# Reshaping a nanobody against a sigma-70 factor

Let's begin with a tryptophan. It sits on a helix of our target, a sigma-70 family RNA polymerase sigma factor from Actinomycetes, with a valine beside it, a tyrosine one turn ahead and a cluster of aspartates behind.

Here is the target: MDDWFAAQVEQHGPDIHAYLSRRTAGGVADDLLGDVWVAAYGGRSGFDPDLGTPRAWLFGVARHVLHGYYRKHRLRSTMARVIGIDRPVDETAAIDSRLDAAALAPQLRTGLRALPAAERELLLLVAWENLSPTEAAQVLGIPAGTARSRLHRARQRMDERLSGSAQVEDETTRQEADR

And here is the starting nanobody: QVQLVESGGGLVQAGDSLRLSCAASGRTFSEYVMGWFRQALGKEREFVAVIFDEKDSAYYTDSVKGRFTISRDNAKNTVYLQMNSLKPEDTAVYYCARYDLKKPGGYYYYDPKRYWGQGTQVTVSS

Backbone model:
């Protein structure tokens, strides 16, 4: 078991760190990574390969740690707002800040911001973290069918908002091919 | 409750070694995890290393891998950080952390209680 756990940490550590980094600022990802490994170690006997992959399991732990961080910061920020010390922090604000920092094309950034939060989270787990839809369903604690349906809708909404850019690229390529 | 006392910090030259110790009062060794964090002036606290058991089950942040070694002595409830080839960028307050591992229910719902030491200053001059 401990040799197995160490292998998972080594294999997936960089991906978990990147996941946290995309959703936090400053050195918070490094702090949370330690929390992830402790939580995963303490809960490792609960891993069930029939329920999902070790990768999806570790992302699930990371998500719970990250959301615990958001709740603590929201609660602290709410108290500080009452006494005038701090600013609110939540997942939506953190994701919006990371979207700006990623230097995405304006249309892509706007499209992602426009998605319902649940659709955006699922889409980013698949697109940014390279989880399969089934693995992302495990991470989110939803049925696989629900995940596939939600992902389809998220992709459809993004395609509609980006079709102008894709259509322009297609027409340019088609015009070049017709030459 | 659980108390953590760090020692072994100090002022050293680049290239030197230091050994930090953290003595913990609390539960038996098999029910806890120990680790080290550090905080440089003006920066957020960052993870350095964690040790899960007495043998090779440890994890290190990339910047210290190969230079730092975490170890633990179950009989003394003590964790160590051997820091070799120290660099000025290792300058920080080093904090010991202890996590109580009560077996949680649930696949993803685990939030171990974490205790912090008071910190010990390590300063590496060039």
């Amino acid at each position: 078991m401990d040799d197995w756990f160490a292998a998972q940490v080594e294999q997936h550590g960089p991906d978990i760190h990147a996941y946290l980094s995309r959703r936090t600022a400053g050195g918070v990802a490094d702090d949370l990574l330690g929390d992830v490994w402790v939580a995963a170690y303490g809960g490792r006997s609960g891993f069930d390969p029939d329920l999902g992959t070790p990768r999806a399991w570790l992302f699930g732990v990371a998500r719970h740690v990250l959301h615990g961080y958001y709740r603590k910061h929201r609660l602290r920020s709410t108290m500080a707002r009452v006494i005038g010390i701090d600013r609110p922090v939540d997942e939506t604000a953190a994701i919006d800040s990371r979207l700006d920092a990623a230097a995405l094309a304006p249309q892509l950034r706007t499209g992602l911001r426009a998605l319902p939060a649940a659709e955006r989270e699922l889409l980013l787990l698949v697109a940014w973290e390279n989880l399969s839809p089934t693995e992302a369903a495990q991470v989110l604690g939803i049925p696989a069918g629900t995940a596939r349906s939600r992902l389809h809708r998220a992709r459809q909404r993004m395609d509609e908002r980006l079709s102008g850019s894709a259509q322009v690229e297609d027409e340019t390529t088609r015009q070049e091919a017709d030459r | 409750q659980v108390q953590l006392v760090e020692s072994g910090g100090g002022l050293v030259q680049a290239g030197d070694s230091l050994r930090l110790s953290c003595a913990a009062s609390g539960r038996t060794f098999s029910e806890y995890v120990m680790g080290w964090f550090r905080q440089a002036l003006g920066k957020e606290r960052e993870f350095v290393a964690v040790i899960f058991d007495e043998k090779d089950s440890a994890y290190y942040t990339d910047s210290v891998k190969g230079r730092f070694t975490i170890s633990r002595d179950n009989a003394k409830n003590t964790v160590y950080l051997q820091m070799n080839s120290l660099k000025p960028e290792d300058t920080a307050v080093y904090y010991c952390a202890r996590y109580d591992l009560k077996k949680p229910g649930g696949y993803y719902y685990y939030d171990p209680k974490r205790y912090w030491g008071q910190g010990t200053q390590v300063t590496v001059s060039s």

Everything I say about structures and outcomes comes from computed predictions, with nothing measured. Numbering runs sequentially along each chain, without any antibody scheme.

That tryptophan is the target's Trp37, and the nanobody initially meets it with Phe52 and Tyr59 of CDR2, one of its binding loops. The long CDR3 loop covers the surface around target Val38, while framework residues approach Asp30 and Asp31.

## Arg114→Tyr

Per the model, binding after Arg114→Tyr moves sharply downward from the starting design. This CDR3 arginine forms a salt bridge with target Asp35, and the mutant has no reliable placement on the target. Tyrosine carries no positive charge, so I suspect the lost pairing is responsible.

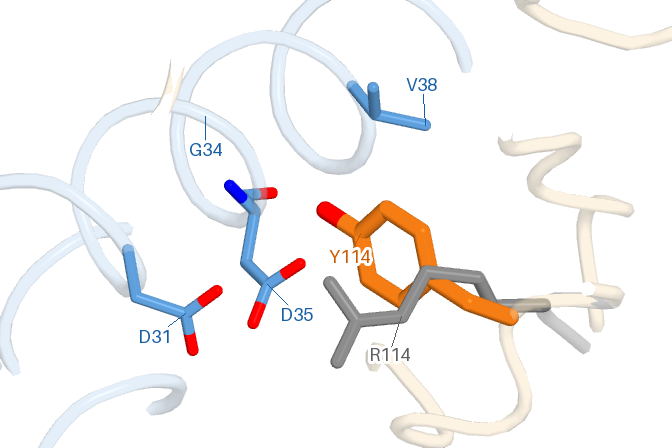
Arg114→Tyr overlaid on the earlier pose, with the old side chain gray, the new one orange, and target Asp31, Gly34, Asp35 and Val38 blue. The close-ups each come from a single predicted structure, whose polar contacts are dashed; the text follows the consensus of the predictions, so the two can differ.

## Leu101→Gly

My guess from the prediction is that Leu101→Gly weakens binding. In CDR3, the leucine rests against target Tyr41 and Gly42, but with glycine the model cannot settle on an arrangement. Removing the side chain probably costs nonpolar contact, and it may also loosen the loop.

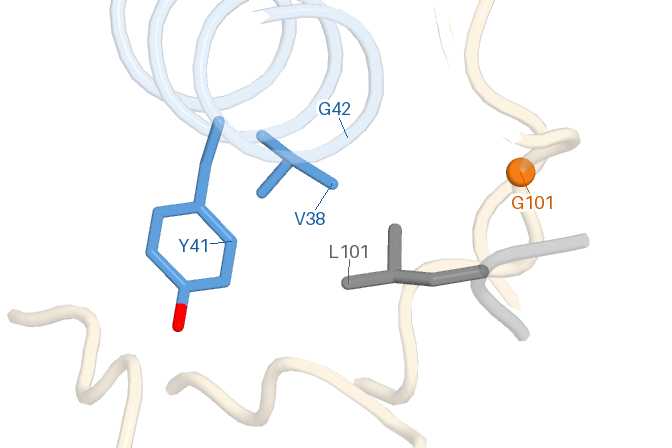
Leu101→Gly overlaid on the earlier pose, beside target Val38, Tyr41 and Gly42.

## Phe52→Glu

According to the structural model, Phe52→Glu greatly decreases binding. The CDR2 phenylalanine nestles among the target's Phe5, Trp37 and Tyr41, whereas the mutant's position is uncertain. Burying a carboxylate among aromatic rings means stripping away its water with little in return, which is a likely explanation.

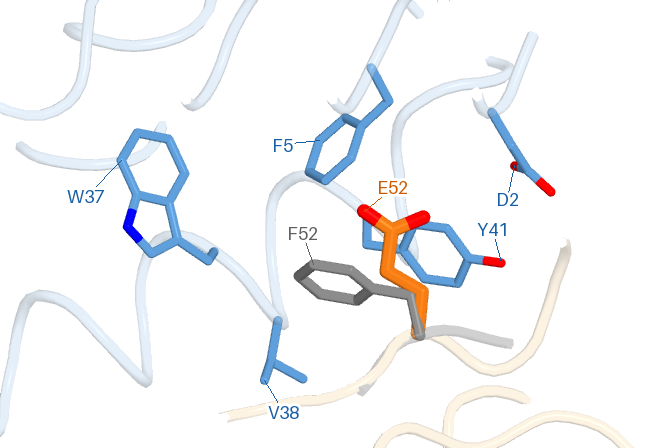
Phe52→Glu superimposed on the earlier pose, near target Phe5, Trp37 and Tyr41.

## Tyr108→Thr

Modelled binding after Tyr108→Thr moves upward. The CDR3 tyrosine lies against target Trp57 and Gly60, while threonine only grazes Trp57. The binder's neighboring Tyr107 also loses contact with target Gly46.

Those losses don't explain a gain, although a smaller side chain might let the loop sit more comfortably. We carry Thr108 forward in the best design so far.

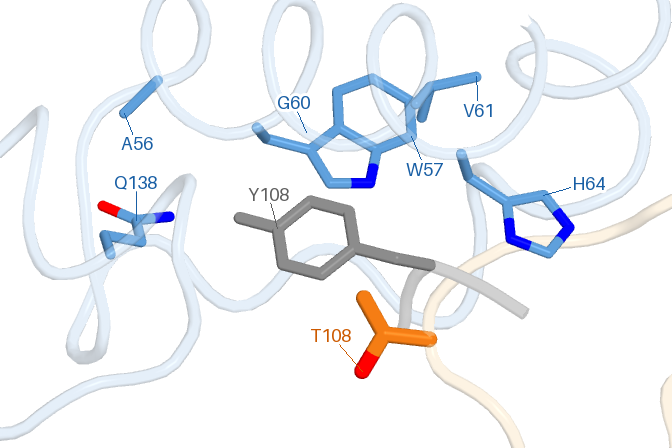
Tyr108→Thr, with target residues including Trp57, Gly60, Val61 and His64.

## Glu54→Asp

I expect, given the model, that Glu54→Asp weakens binding severely. This CDR2 glutamate has no persistent partner on the target, yet shortening it by one carbon leaves no dependable complex. The charge is the same, and the contacts offer no explanation.

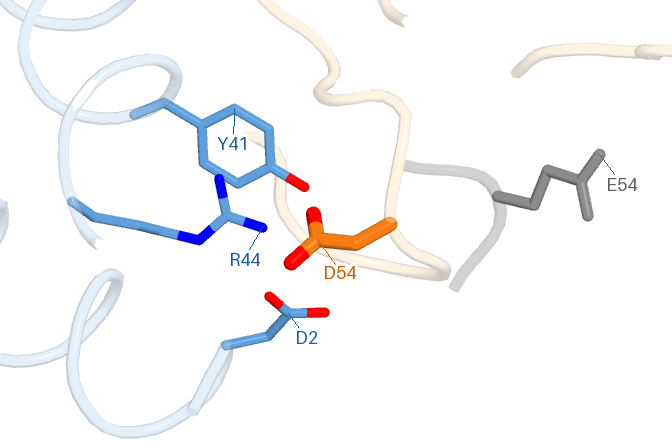
Glu54→Asp laid onto the earlier pose, near target Asp2, Tyr41 and Arg44.

## Phe52→Leu

The structural model says Phe52→Leu decreases binding by a wide margin. Phenylalanine fits against target Phe5, Trp37 and Tyr41, but leucine yields no convincing fit. Since leucine is also hydrophobic, I infer that this patch needs something more, perhaps the broad, flat face of a ring.

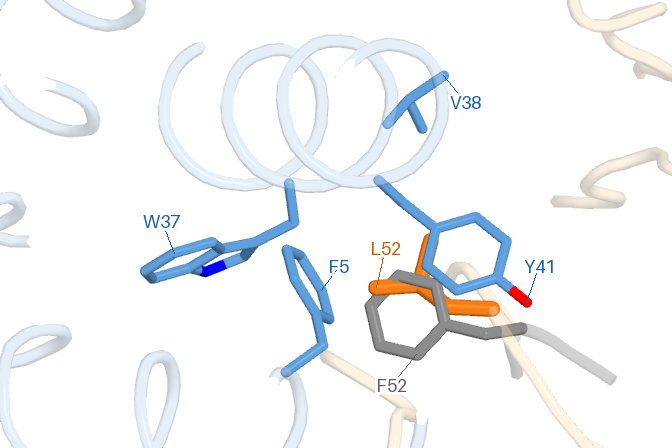
Phe52→Leu among target Phe5, Trp37, Val38 and Tyr41.

## Tyr110→Phe

Relative to the best design so far, computed binding after Tyr110→Phe falls steeply. The CDR3 tyrosine covers target Ala39 and Gly42, and without its hydroxyl the nanobody cannot be placed with confidence. Phenylalanine should be capable of similar packing, so those contacts don't account for the drop. The hydroxyl may help the loop's shape or solvation.

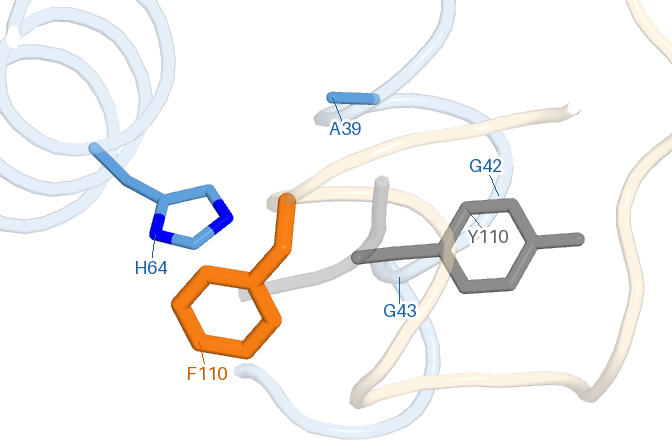
Tyr110→Phe overlaid on the earlier pose, with target Ala39, Gly42, Gly43 and His64.

## Leu101→Gln

My reading of the prediction is that Leu101→Gln greatly weakens binding. Leucine's contact with target Tyr41 and Gly42 gives way to an unresolved arrangement. Glutamine has comparable bulk but ends in a polar amide. Together with the glycine mutant, this suggests that nonpolar surface matters here.

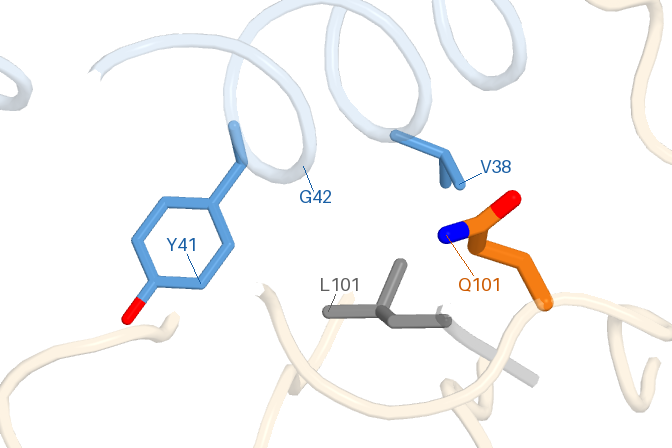
Leu101→Gln beside target Val38, Tyr41 and Gly42.

## Pro112→Val

According to the model, Pro112→Val greatly increases binding. In the best design so far, this CDR3 proline touches target Val38. Valine keeps that contact and extends to Asp35 and Ala39.

The surroundings adjust too. The binder's Leu101 gains target Val38, its Tyr110 reaches target Gly43, and its Asp111 forms a hydrogen bond with target His64. Meanwhile, the binder's Val33 and Leu101 let go of target Tyr41.

My interpretation is that a compact, branched side chain suits this helix surface, and that removing proline's backbone constraint helps the loop settle. We now carry both Thr108 and Val112.

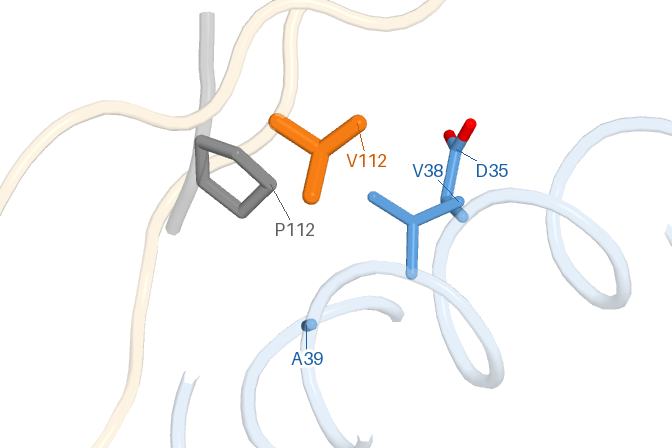
Pro112→Val against target Asp35, Val38 and Ala39.

## Glu54→Asp

In this new background, predicted binding after Glu54→Asp moves far downward. The glutamate now sits near the like-charged target Asp2, whereas aspartate makes a hydrogen bond to the backbone of target Met1.

The nanobody also shifts. Its Phe47 gains a backbone hydrogen bond to target Asp31, and its Tyr59 meets target Leu33. However, framework Glu44 leaves target Gly26 and Gly27, and framework Arg45 loses its salbridge to target Asp31. Those losses may outweigh the gains, though they cannot explain why the same change fares badly in the earlier background.

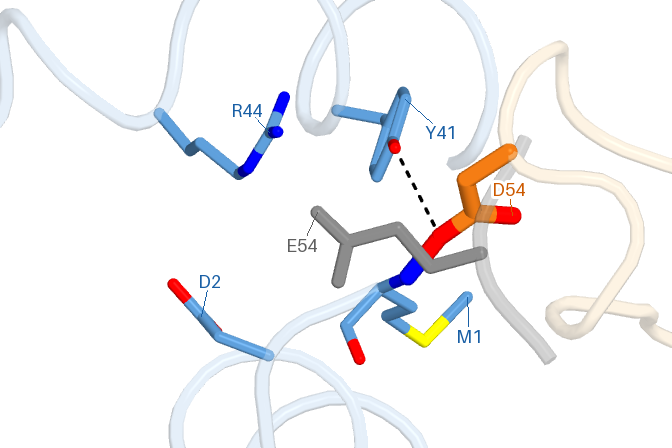
Glu54→Asp with target Met1, Asp2, Tyr41 and Arg44.

## Phe52→Tyr

Going by the model, my guess is that Phe52→Tyr weakens binding. Tyrosine retains target Phe5 and Tyr41 but loses Trp37. The binder's Asp53 picks up target Tyr41, while its Arg114 gives up a salt bridge to target Asp31. The ring seems to preserve part of the fit, but the added hydroxyl may be awkward to accommodate.

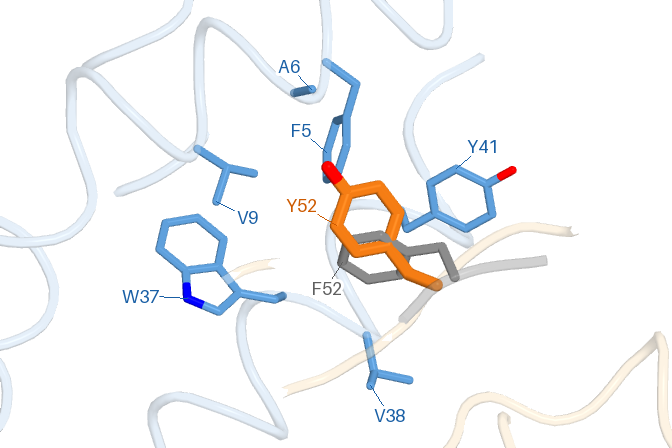
Phe52→Tyr among target residues including Phe5, Trp37 and Tyr41.

## Val112→Met

In the structural model, Val112→Met decreases binding substantially. Methionine still touches target Asp35 and Val38, but it loses Ala39 and the nanobody is displaced. Although the binder's Phe52 gains target Val38, its Phe47 loses both packing and a backbone hydrogen bond with target Asp30, and its Tyr99 leaves target Gly34. The longer side chain plausibly pushes the binder out of register along the helix.

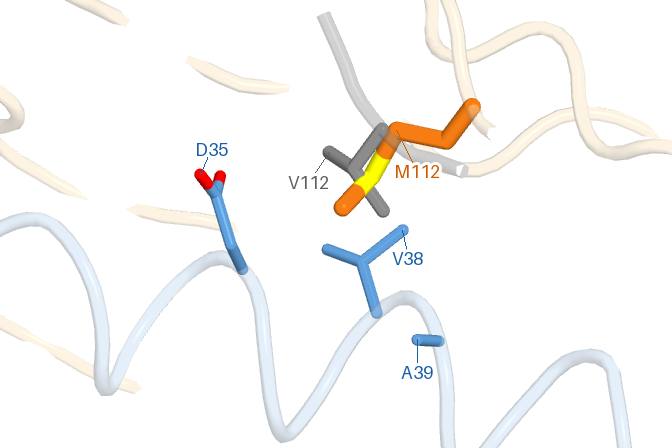
Val112→Met beside target Asp35, Val38 and Ala39.

## Phe52→Val

Per the model, binding after Phe52→Val drops far below the best design so far. The ring that meets target Phe5, Trp37 and Tyr41 is gone, and no trustworthy complex emerges. Valine is probably too short to span this aromatic patch.

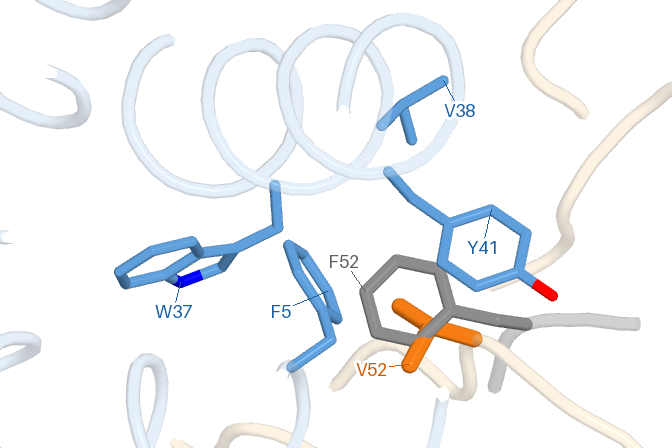
Phe52→Val facing target Phe5, Trp37, Val38 and Tyr41.

## Leu101→Phe

My expectation from the model is that Leu101→Phe weakens binding a great deal. Leucine now leans on target Val38, while the mutant's contacts cannot be assigned reliably. Being nonpolar is apparently insufficient. With glycine and glutamine also losing, the position seems to favor leucine's size and shape as well.

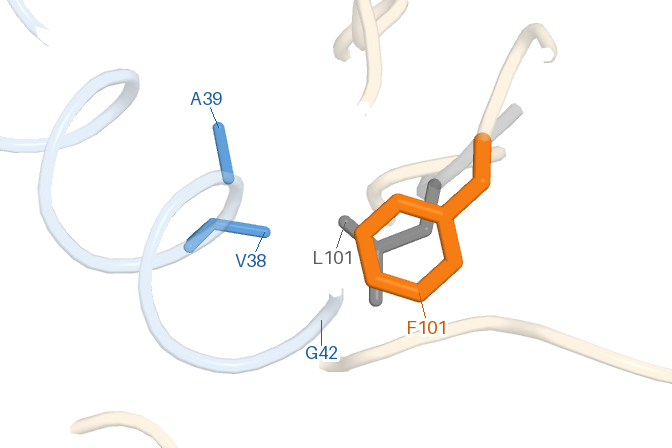
Leu101→Phe near target Val38, Ala39 and Gly42.

## Tyr99→Lys

According to the prediction, Tyr99→Lys sharply decreases binding. This CDR3 tyrosine lies over target Gly34 and Val38, and lysine leaves the docking in doubt. A glycine exposes a flat stretch of helix that a ring can cover. A flexible, charged chain is presumably a poor substitute, even with aspartates nearby.

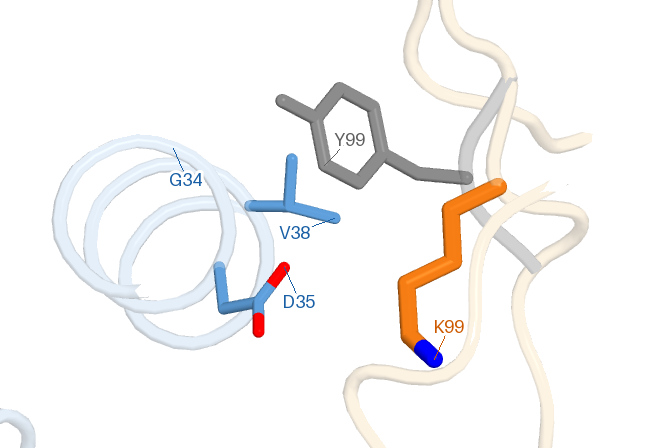
Tyr99→Lys superimposed on the earlier pose, with target Gly34, Asp35 and Val38.

## Val112→Arg

Computed binding after Val112→Arg moves steeply downward. Valine tucks against target Asp35, Val38 and Ala39, but the arginine mutant finds no well-defined position. You might imagine a salt bridge to Asp35. As with methionine, though, I suspect there is too little room for a long side chain.

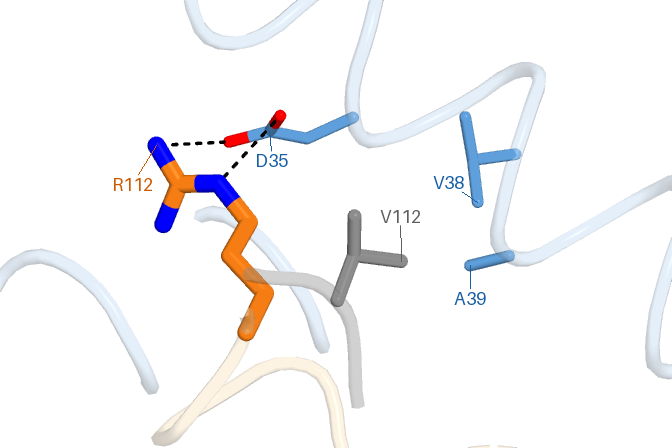
Val112→Arg next to target Asp35, Val38 and Ala39.

## Arg114→Phe

My guess, following the model, is that Arg114→Phe greatly weakens binding. Arginine now presses against target Asp31 and pairs its charge with both Asp31 and Asp35. With phenylalanine, no credible arrangement appears. As with tyrosine, a neutral ring seems unable to stand in for a positive charge.

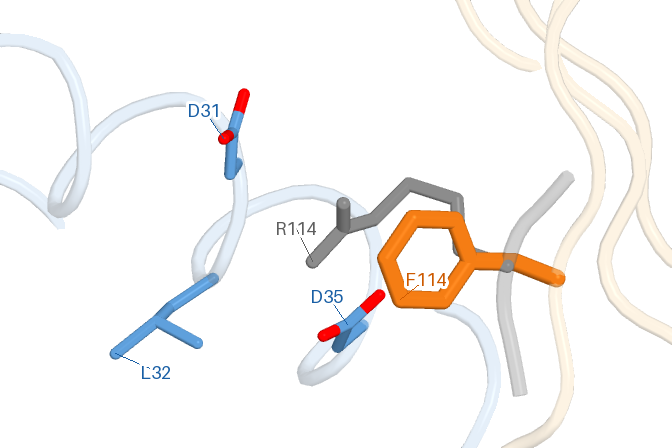
Arg114→Phe laid onto the earlier pose, near target Asp31, Leu32 and Asp35.

## The resulting design

The best design overall combines Tyr108→Thr and Pro112→Val: QVQLVESGGGLVQAGDSLRLSCAASGRTFSEYVMGWFRQALGKEREFVAVIFDEKDSAYYTDSVKGRFTISRDNAKNTVYLQMNSLKPEDTAVYYCARYDLKKPGGYTYYDVKRYWGQGTQVTVSS

It is predicted to bind far better than the starting nanobody, with moderate confidence in the modelled interface.

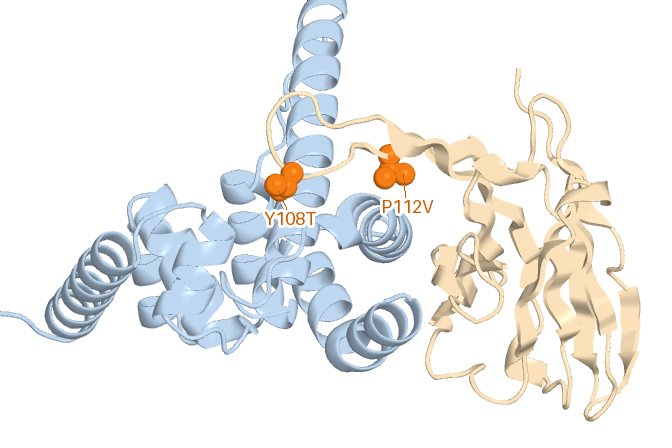
The whole final complex, with the target pale blue, the binder pale orange, and the side chains from Tyr108→Thr and Pro112→Val as orange spheres.

## What this target wants

The predictions favor a binder that follows the chemistry of the helix carrying our tryptophan. At the aromatic end, they favor phenylalanine at binder position 52, against target Phe5, Trp37 and Tyr41. Around target Val38, they favor the binder's aromatic Tyr99, medium-sized nonpolar Leu101 and compact Val112. At the acidic end, they favor the binder's positive Arg114, facing target Asp31 and Asp35. Framework Arg45 and Phe47 also make contacts there, though no mutant tests them.

For less clear reasons, the predictions prefer threonine over tyrosine at binder position 108, and they favor keeping Glu54 and Tyr110, where even conservative changes are costly.

On the binder, they argue against aliphatic or polar replacements at 52, lysine at 99, glycine, an amide or a ring at 101, long side chains at 112, and neutral rings at 114.